The starting design is an 81-residue minibinder that rests its third and fourth helices, and the loop between them, against strands and loops of a GNAT family acetyltransferase from Streptococcus uberis. Every structure and outcome here is a computed prediction, and none has been measured in an assay.

Target: MDIQRIREEDNADISVIIKASLEAVGLNIPGTAYTDPQLNDLFHYYQNQDRAAYFIALDNDKVIGGVGFGPVTDSICELQKCYVKASERNQGVGQELLKHVINEAKRNGFKYMYLESSHLLQEAIPFYEKNGFRSLNKPLPNQQNHHAMDIWMLKEISKSC

Starting design: NNSSSSSLSEEEKIKLMREILKELRELKEQGKEEEAKEAFKKFSAETGGLSMKEVLKLLDKVKDDPNLDSAFELFIHLYQQ

Structure prediction before any mutation:
Amino acid sequence: MDIQRIREEDNADISVIIKASLEAVGLNIPGTAYTDPQLNDLFHYYQNQDRAAYFIALDNDKVIGGVGFGPVTDSICELQKCYVKASERNQGVGQELLKHVINEAKRNGFKYMYLESSHLLQEAIPFYEKNGFRSLNKPLPNQQNHHAMDIWMLKEISKSC
Amino acid sequence: NNSSSSSLSEEEKIKLMREILKELRELKEQGKEEEAKEAFKKFSAETGGLSMKEVLKLLDKVKDDPNLDSAFELFIHLYQQ
Repeated sequence: MDIQRIREEDNADISVIIKASLEAVGLNIPGTAYTDPQLNDLFHYYQNQDRAAYFIALDNDKVIGGVGFGPVTDSICELQKCYVKASERNQGVGQELLKHVINEAKRNGFKYMYLESSHLLQEAIPFYEKNGFRSLNKPLPNQQNHHAMDIWMLKEISKSC
Repeated sequence: NNSSSSSLSEEEKIKLMREILKELRELKEQGKEEEAKEAFKKFSAETGGLSMKEVLKLLDKVKDDPNLDSAFELFIHLYQQ
């Protein structure tokens, strides 16, 4: 399994994985990533942003998952669109993607990583808690407008050497 | 004059933010949870009640503060209560 920056040829495959993941739990609704206009072209969306990137996990040249990050403030980033193809789950792909994106966010000078998720993504809280994220009672202000998400978490990444 | 509003400058708010981060770090190290709550109440009163956007902006302005990494989680926890 290889992790690399998204390529333009990866756009369609990662979009399908993200949409299928949200559909499987009933989050194919407004106020989630499902209706984000950038889903049509994540490659150019991330290419055109400072201090942001999206990474693809490949298995035998096939896209099996992805994760990105982007700025919330100068010191806080947001983990974005972290999804693994359903057939590839529970094989450590999500853990390797998270490790990679945290390291890349640290290289970009971020000290904290914020995320939004849903109780309908049943393994999200335990997965992120195991990785040092803690729940927040309220969302941080950001530009995503994902108002249907109901889980907010924060990690101090400057200490995870 | 609005008695419910803070008239503090950004510089004064930055100074207060550095002071509360230091105090929360020290109280956390001593296990003094109730004193940390009281220190935070004093900070909230002195600043006039900061919005989350103002809090995040101030935390960016003090991102070099040596107390920030150890006090950050406690500060956010107390703010969100």

From helix 3, the binder's Met52 and Leu56 lean on the target's Pro141, while Asp60 hydrogen bonds to the target's Thr73–Ser75 loop. From helix 4, Phe72 covers the target's Tyr112 and Leu154, and Glu73 forms a salt bridge with its Arg134. Mutations always refer to the binder.

Phe72 to Val has a neutral influence on predicted binding. The smaller side chain keeps the target's Tyr112 but no longer reaches Leu154, so the ring seems dispensable. The starting design remains the current lead.

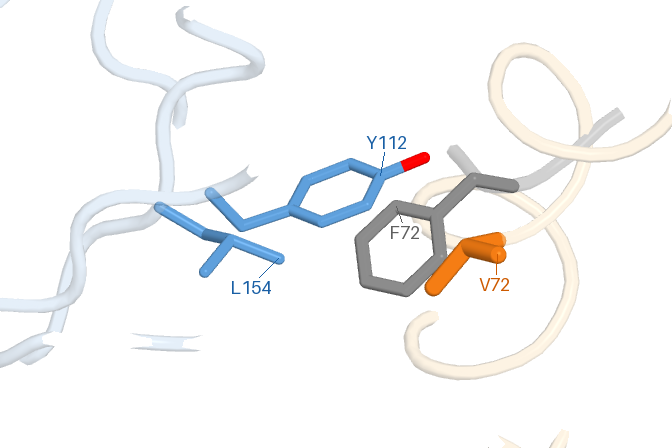
Phe72 to Val beside the target's Tyr112 and Leu154, with the old side chain gray, the new one orange and target residues blue. These views use one predicted model apiece and draw its polar contacts as dashes; the description keeps to bonds found in a majority of the models.

The variant combining Phe72 to Arg with Glu73 to Phe is modelled as a compromised binder. It cannot be placed reliably on the target. Putting a charge against the target's Tyr112 and Leu154 may be costly, as may losing the salt bridge, but the two effects cannot be separated.

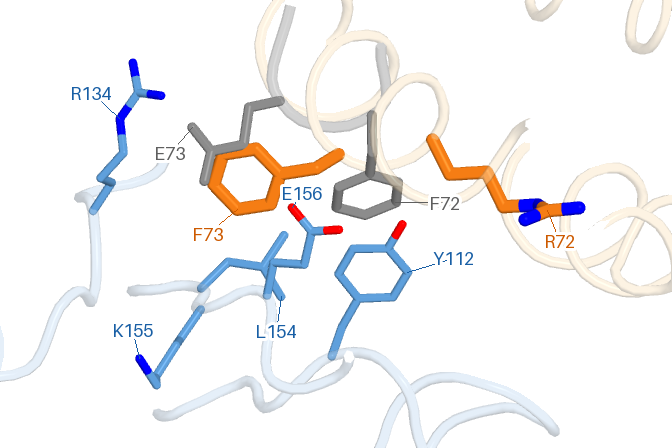
Phe72 to Arg and Glu73 to Phe near the target's Tyr112, Arg134, Leu154 and Glu156.

With Met52 to His, predicted binding appears diminished, and the binder's position becomes uncertain. Methionine lies against the target's Leu140 and Pro141, a nonpolar patch that probably suits a flexible, greasy chain better than a polar ring.

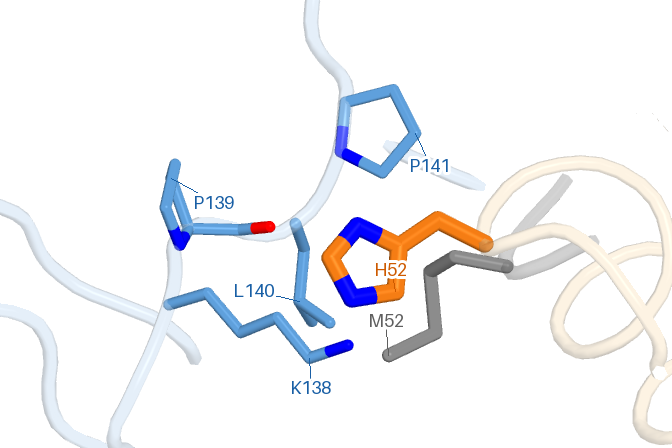
Met52 to His beside the target's Leu140 and Pro141.

With Ser70 to Gly, engagement with the target is expected to intensify. Serine only grazes the target's Lys159, and glycine makes no lasting contact, so contacts do not explain the gain. Glycine may let the loop bend more comfortably. This variant becomes the current lead.

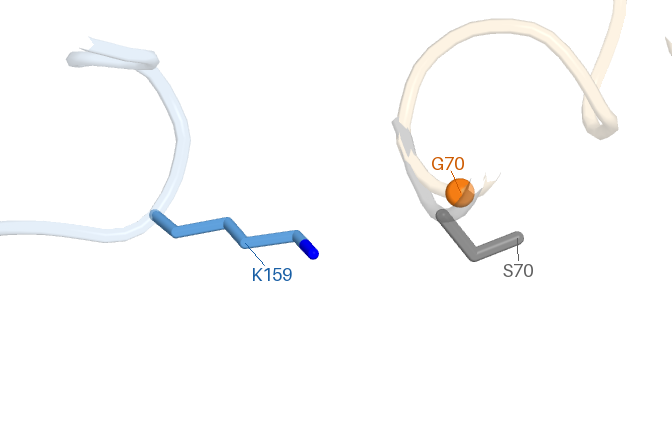
Ser70 to Gly near the target's Lys159.

The Asp60 to Tyr variant is predicted to perform far worse than the current lead. Aspartate hydrogen bonds to the target's Thr73 and Ser75 and to the backbone of Asp74 and Ser75. A bulky ring presumably cannot reproduce that network, and no dependable binding arrangement emerges.

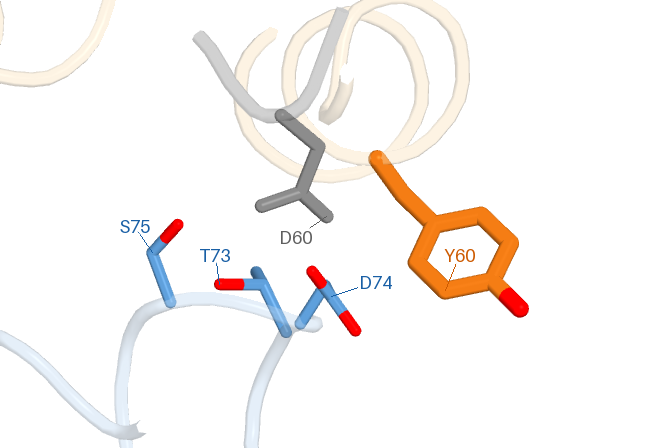
Asp60 to Tyr at the target's Thr73, Asp74 and Ser75.

Leu56 to Phe together with Leu68 to Lys disfavors binding in the model. The binder shifts, and position 56 leaves the target's Thr73 and Pro141 for its Ile76, Tyr112 and Leu154. Lys68 gains a hydrogen bond to the target's Tyr112 and a salt bridge with Glu156, but the binder's Asp60 loses its bonds to the target backbone. The new contacts apparently fail to repay that disruption.

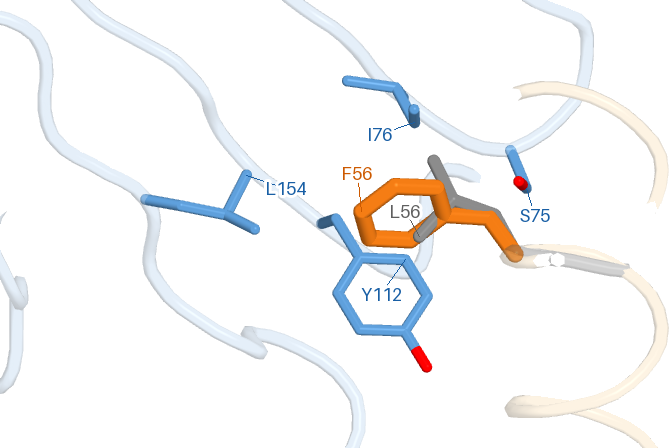
Leu56 to Phe near the target's Ser75, Ile76, Tyr112 and Leu154, with the old binder overlaid on the new pose.

Glu73 to Ile gives what is predicted to be an improved binder. Glutamate pairs with the target's Arg134 but also sits near its negative Glu156. Isoleucine gives up both interactions and lightly brushes the target's Tyr112 and Leu154–Glu156 stretch. Relief of repulsion and a nonpolar surface may together outweigh the salt bridge. This variant is now the current lead.

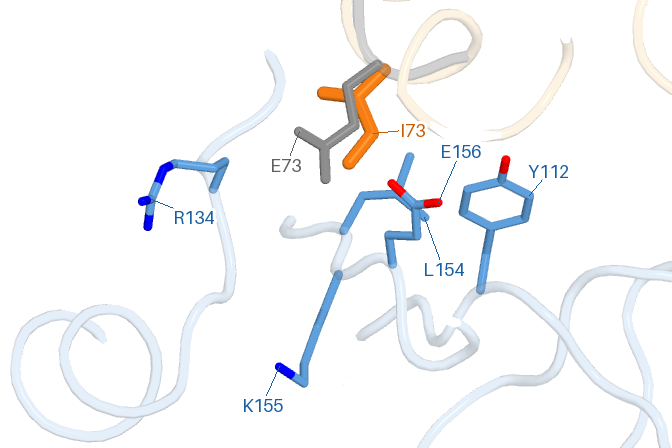
Glu73 to Ile among the target's Tyr112, Arg134, Leu154, Lys155 and Glu156.

In the presence of Ile73 to Pro, modelled binding appears weaker. Proline does settle against the target's Tyr112, but it lacks a backbone amide hydrogen and may distort helix 4.

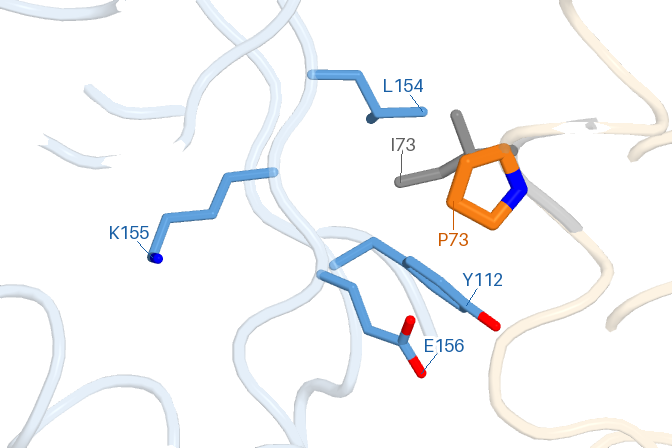
Ile73 to Pro near the target's Tyr112, Leu154, Lys155 and Glu156.

With Met52 to Trp and Asp60 to Thr, predicted engagement fades sharply, leaving no trustworthy placement. Tryptophan may crowd the target's Leu140 and Pro141, and threonine may fall short of aspartate's hydrogen bonds. Either or both could be responsible.

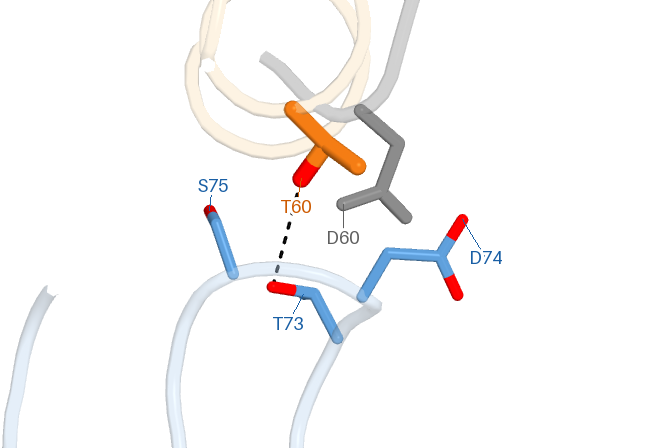
Asp60 to Thr at the target's Thr73, Asp74 and Ser75.

The variant with Leu56 to Ile and Leu68 to Met is computed to perform worse than the current lead. Isoleucine keeps the target's Thr73 but loses Pro141. Methionine preserves both the packing and the backbone hydrogen bond that Leu68 now makes with the target's Tyr112. The contacts cast suspicion on position 56, though this pair alone cannot settle it.

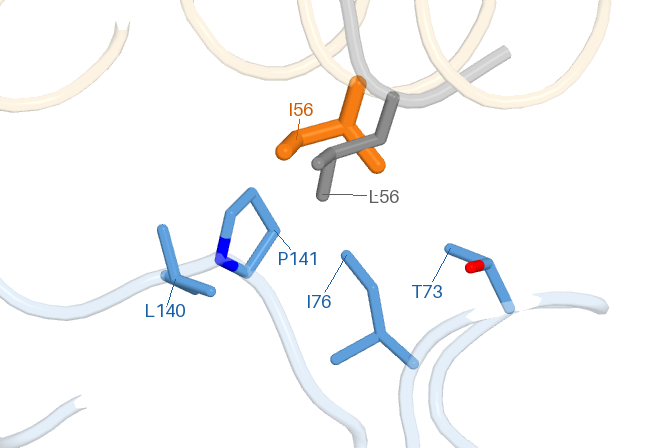
Leu56 to Ile near the target's Thr73, Ile76, Leu140 and Pro141.

Ile73 to Asn strongly disfavors predicted binding. Asparagine merely skims the target's Glu156, and the binder's Leu68 loses its backbone bond to the target's Tyr112. Since asparagine is uncharged too, isoleucine's advantage probably involves its hydrophobic bulk or its fit in the helix, beyond removing a charge.

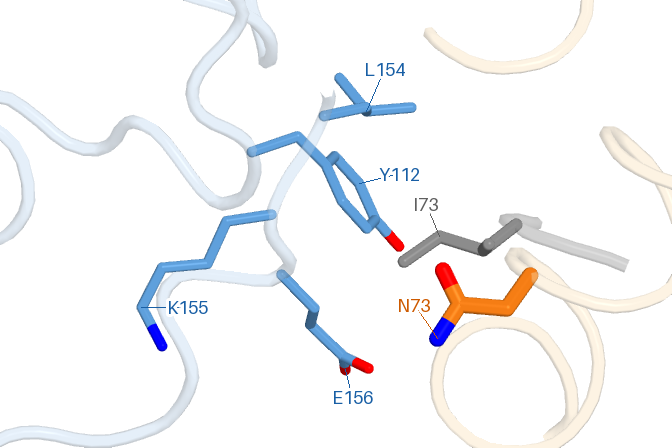
Ile73 to Asn near the target's Tyr112, Leu154, Lys155 and Glu156.

The Leu68 to Phe variant behaves in the model as a poorer binder. The ring touches the target's Lys111 as well as Tyr112, but the backbone hydrogen bond to Tyr112 disappears. A rigid ring may seat this loop less well.

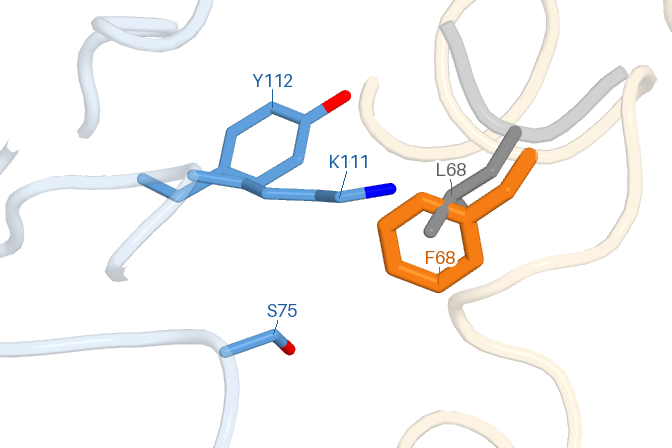
Leu68 to Phe beside the target's Ser75, Lys111 and Tyr112.

When Gly70 to Ser restores the original residue, predicted binding appears greatly diminished. In the current lead, the glycine backbone hydrogen bonds to the target's Glu156. Serine loses this bond, just brushing Lys159, and the binder's Leu68 loses its bond to the target's Tyr112. This supports the idea that glycine permits a favorable loop shape.

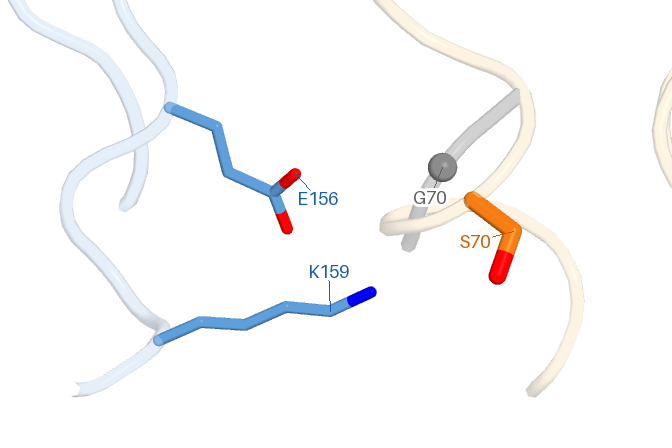
Gly70 to Ser near the target's Glu156 and Lys159.

With Leu68 to Met alone, modelled engagement likely remains steady. Methionine keeps leucine's packing and backbone bond with the target's Tyr112. The current lead is unchanged, and the earlier paired loss now points to Leu56 to Ile.

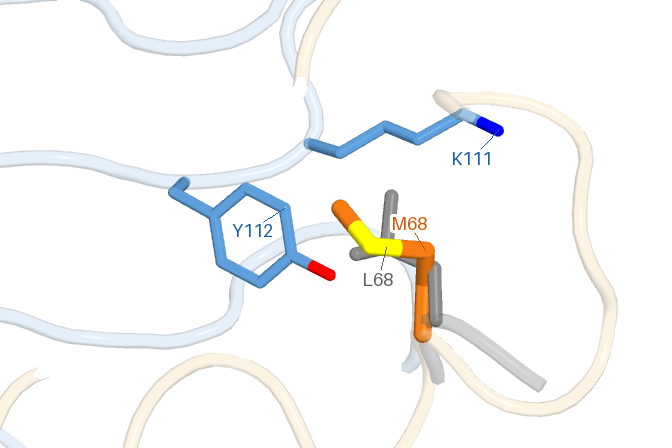
Leu68 to Met beside the target's Lys111 and Tyr112.

Phe72 to Val, made this time alongside the retained Gly70 and Ile73, is predicted to perform better than the current lead and replaces it. Valine keeps the target's Tyr112 and gives up its Ile76, while the binder's Ile73 gains contact with the target's Lys155. The backbone bonds from the binder's Lys63 and Leu68 are lost, so contacts explain the gain only partly. A smaller residue may help helix 4 settle, and the earlier neutral result suggests that this depends on its neighbors.

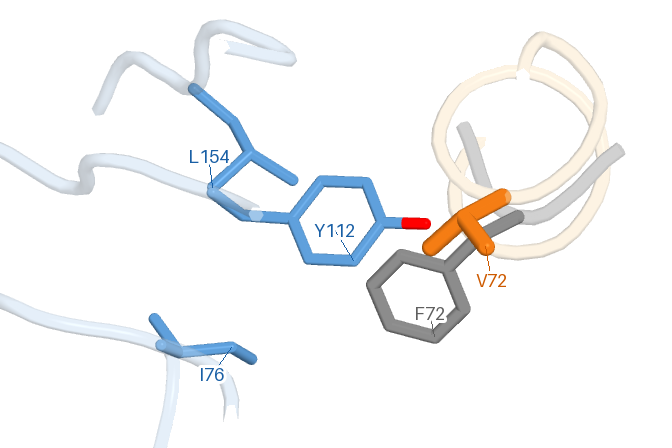
Phe72 to Val near the target's Ile76, Tyr112 and Leu154.

Lys63 to Ala together with His77 to Gln favors binding in the model. Alanine surrenders a salt bridge with the target's Asp74, while glutamine keeps histidine's hydrogen bond to the backbone of the target's Ser135. Elsewhere, the binder's Asp69 and Ile76 come to rest on the target's Glu156 and Leu136, respectively. Neither mutation can be credited alone, and both pass into the current lead.

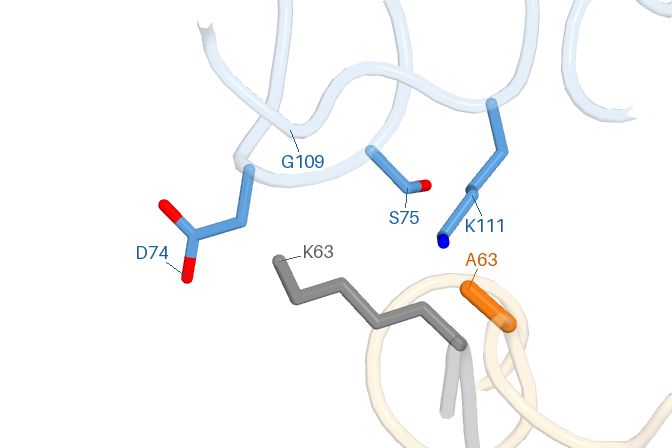
Lys63 to Ala near the target's Asp74, Ser75, Gly109 and Lys111.

The Glu38 to Ala variant is predicted to be about equivalent to the current lead and is not kept. Neither side chain at this helix 2 position makes lasting contact with the target.

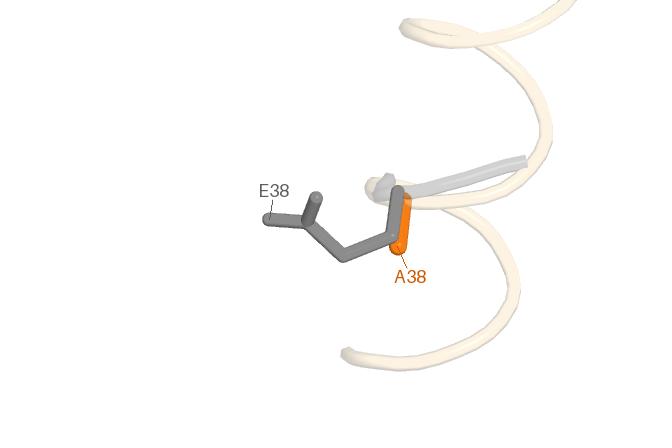
Glu38 to Ala, with no target residue close enough to draw.

The best design overall carries Lys63 to Ala, Ser70 to Gly, Phe72 to Val, Glu73 to Ile and His77 to Gln. It is predicted to bind far better than the start, with a confidently modelled interface.

Final design: NNSSSSSLSEEEKIKLMREILKELRELKEQGKEEEAKEAFKKFSAETGGLSMKEVLKLLDKVADDPNLDGAVILFIQLYQQ

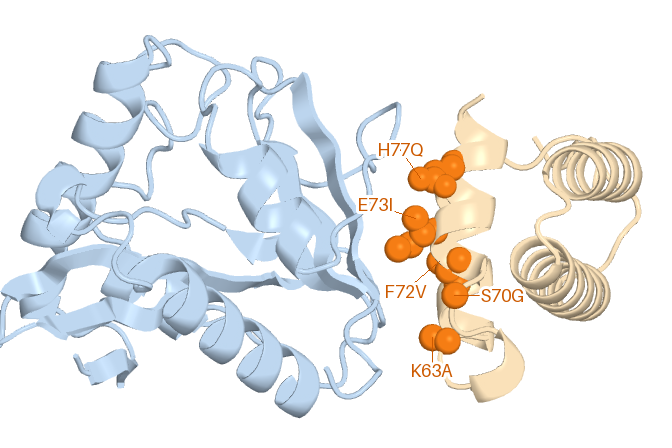
The final complex, with the target pale blue, the binder pale orange and side chains that differ from the start as orange spheres.

On helix 3, the predictions favor Met52 and Leu56 against the target's Pro141 and its neighbors, with Asp60 hydrogen bonding to the target's Thr73–Ser75 loop. In the binder's loop, they favor leucine or methionine at 68 and glycine at 70, whose backbone meets the target's Glu156. On helix 4, they favor compact hydrophobic residues: Val72 on the target's Tyr112, and Ile73 on its Arg134, Leu154 and Lys155. Farther along, the binder's Ile76 covers the target's Leu136, while Gln77 and Gln80 offer polar side chains to the target backbone at Ser135, Asn137 and Lys138.

The predictions argue against histidine at 52, isoleucine at 56, bulky rings at 60 and 68, serine at 70, and glutamate, asparagine or proline at 73. Here, close nonpolar fit and backbone hydrogen bonds appear to matter more than preserving every salt bridge.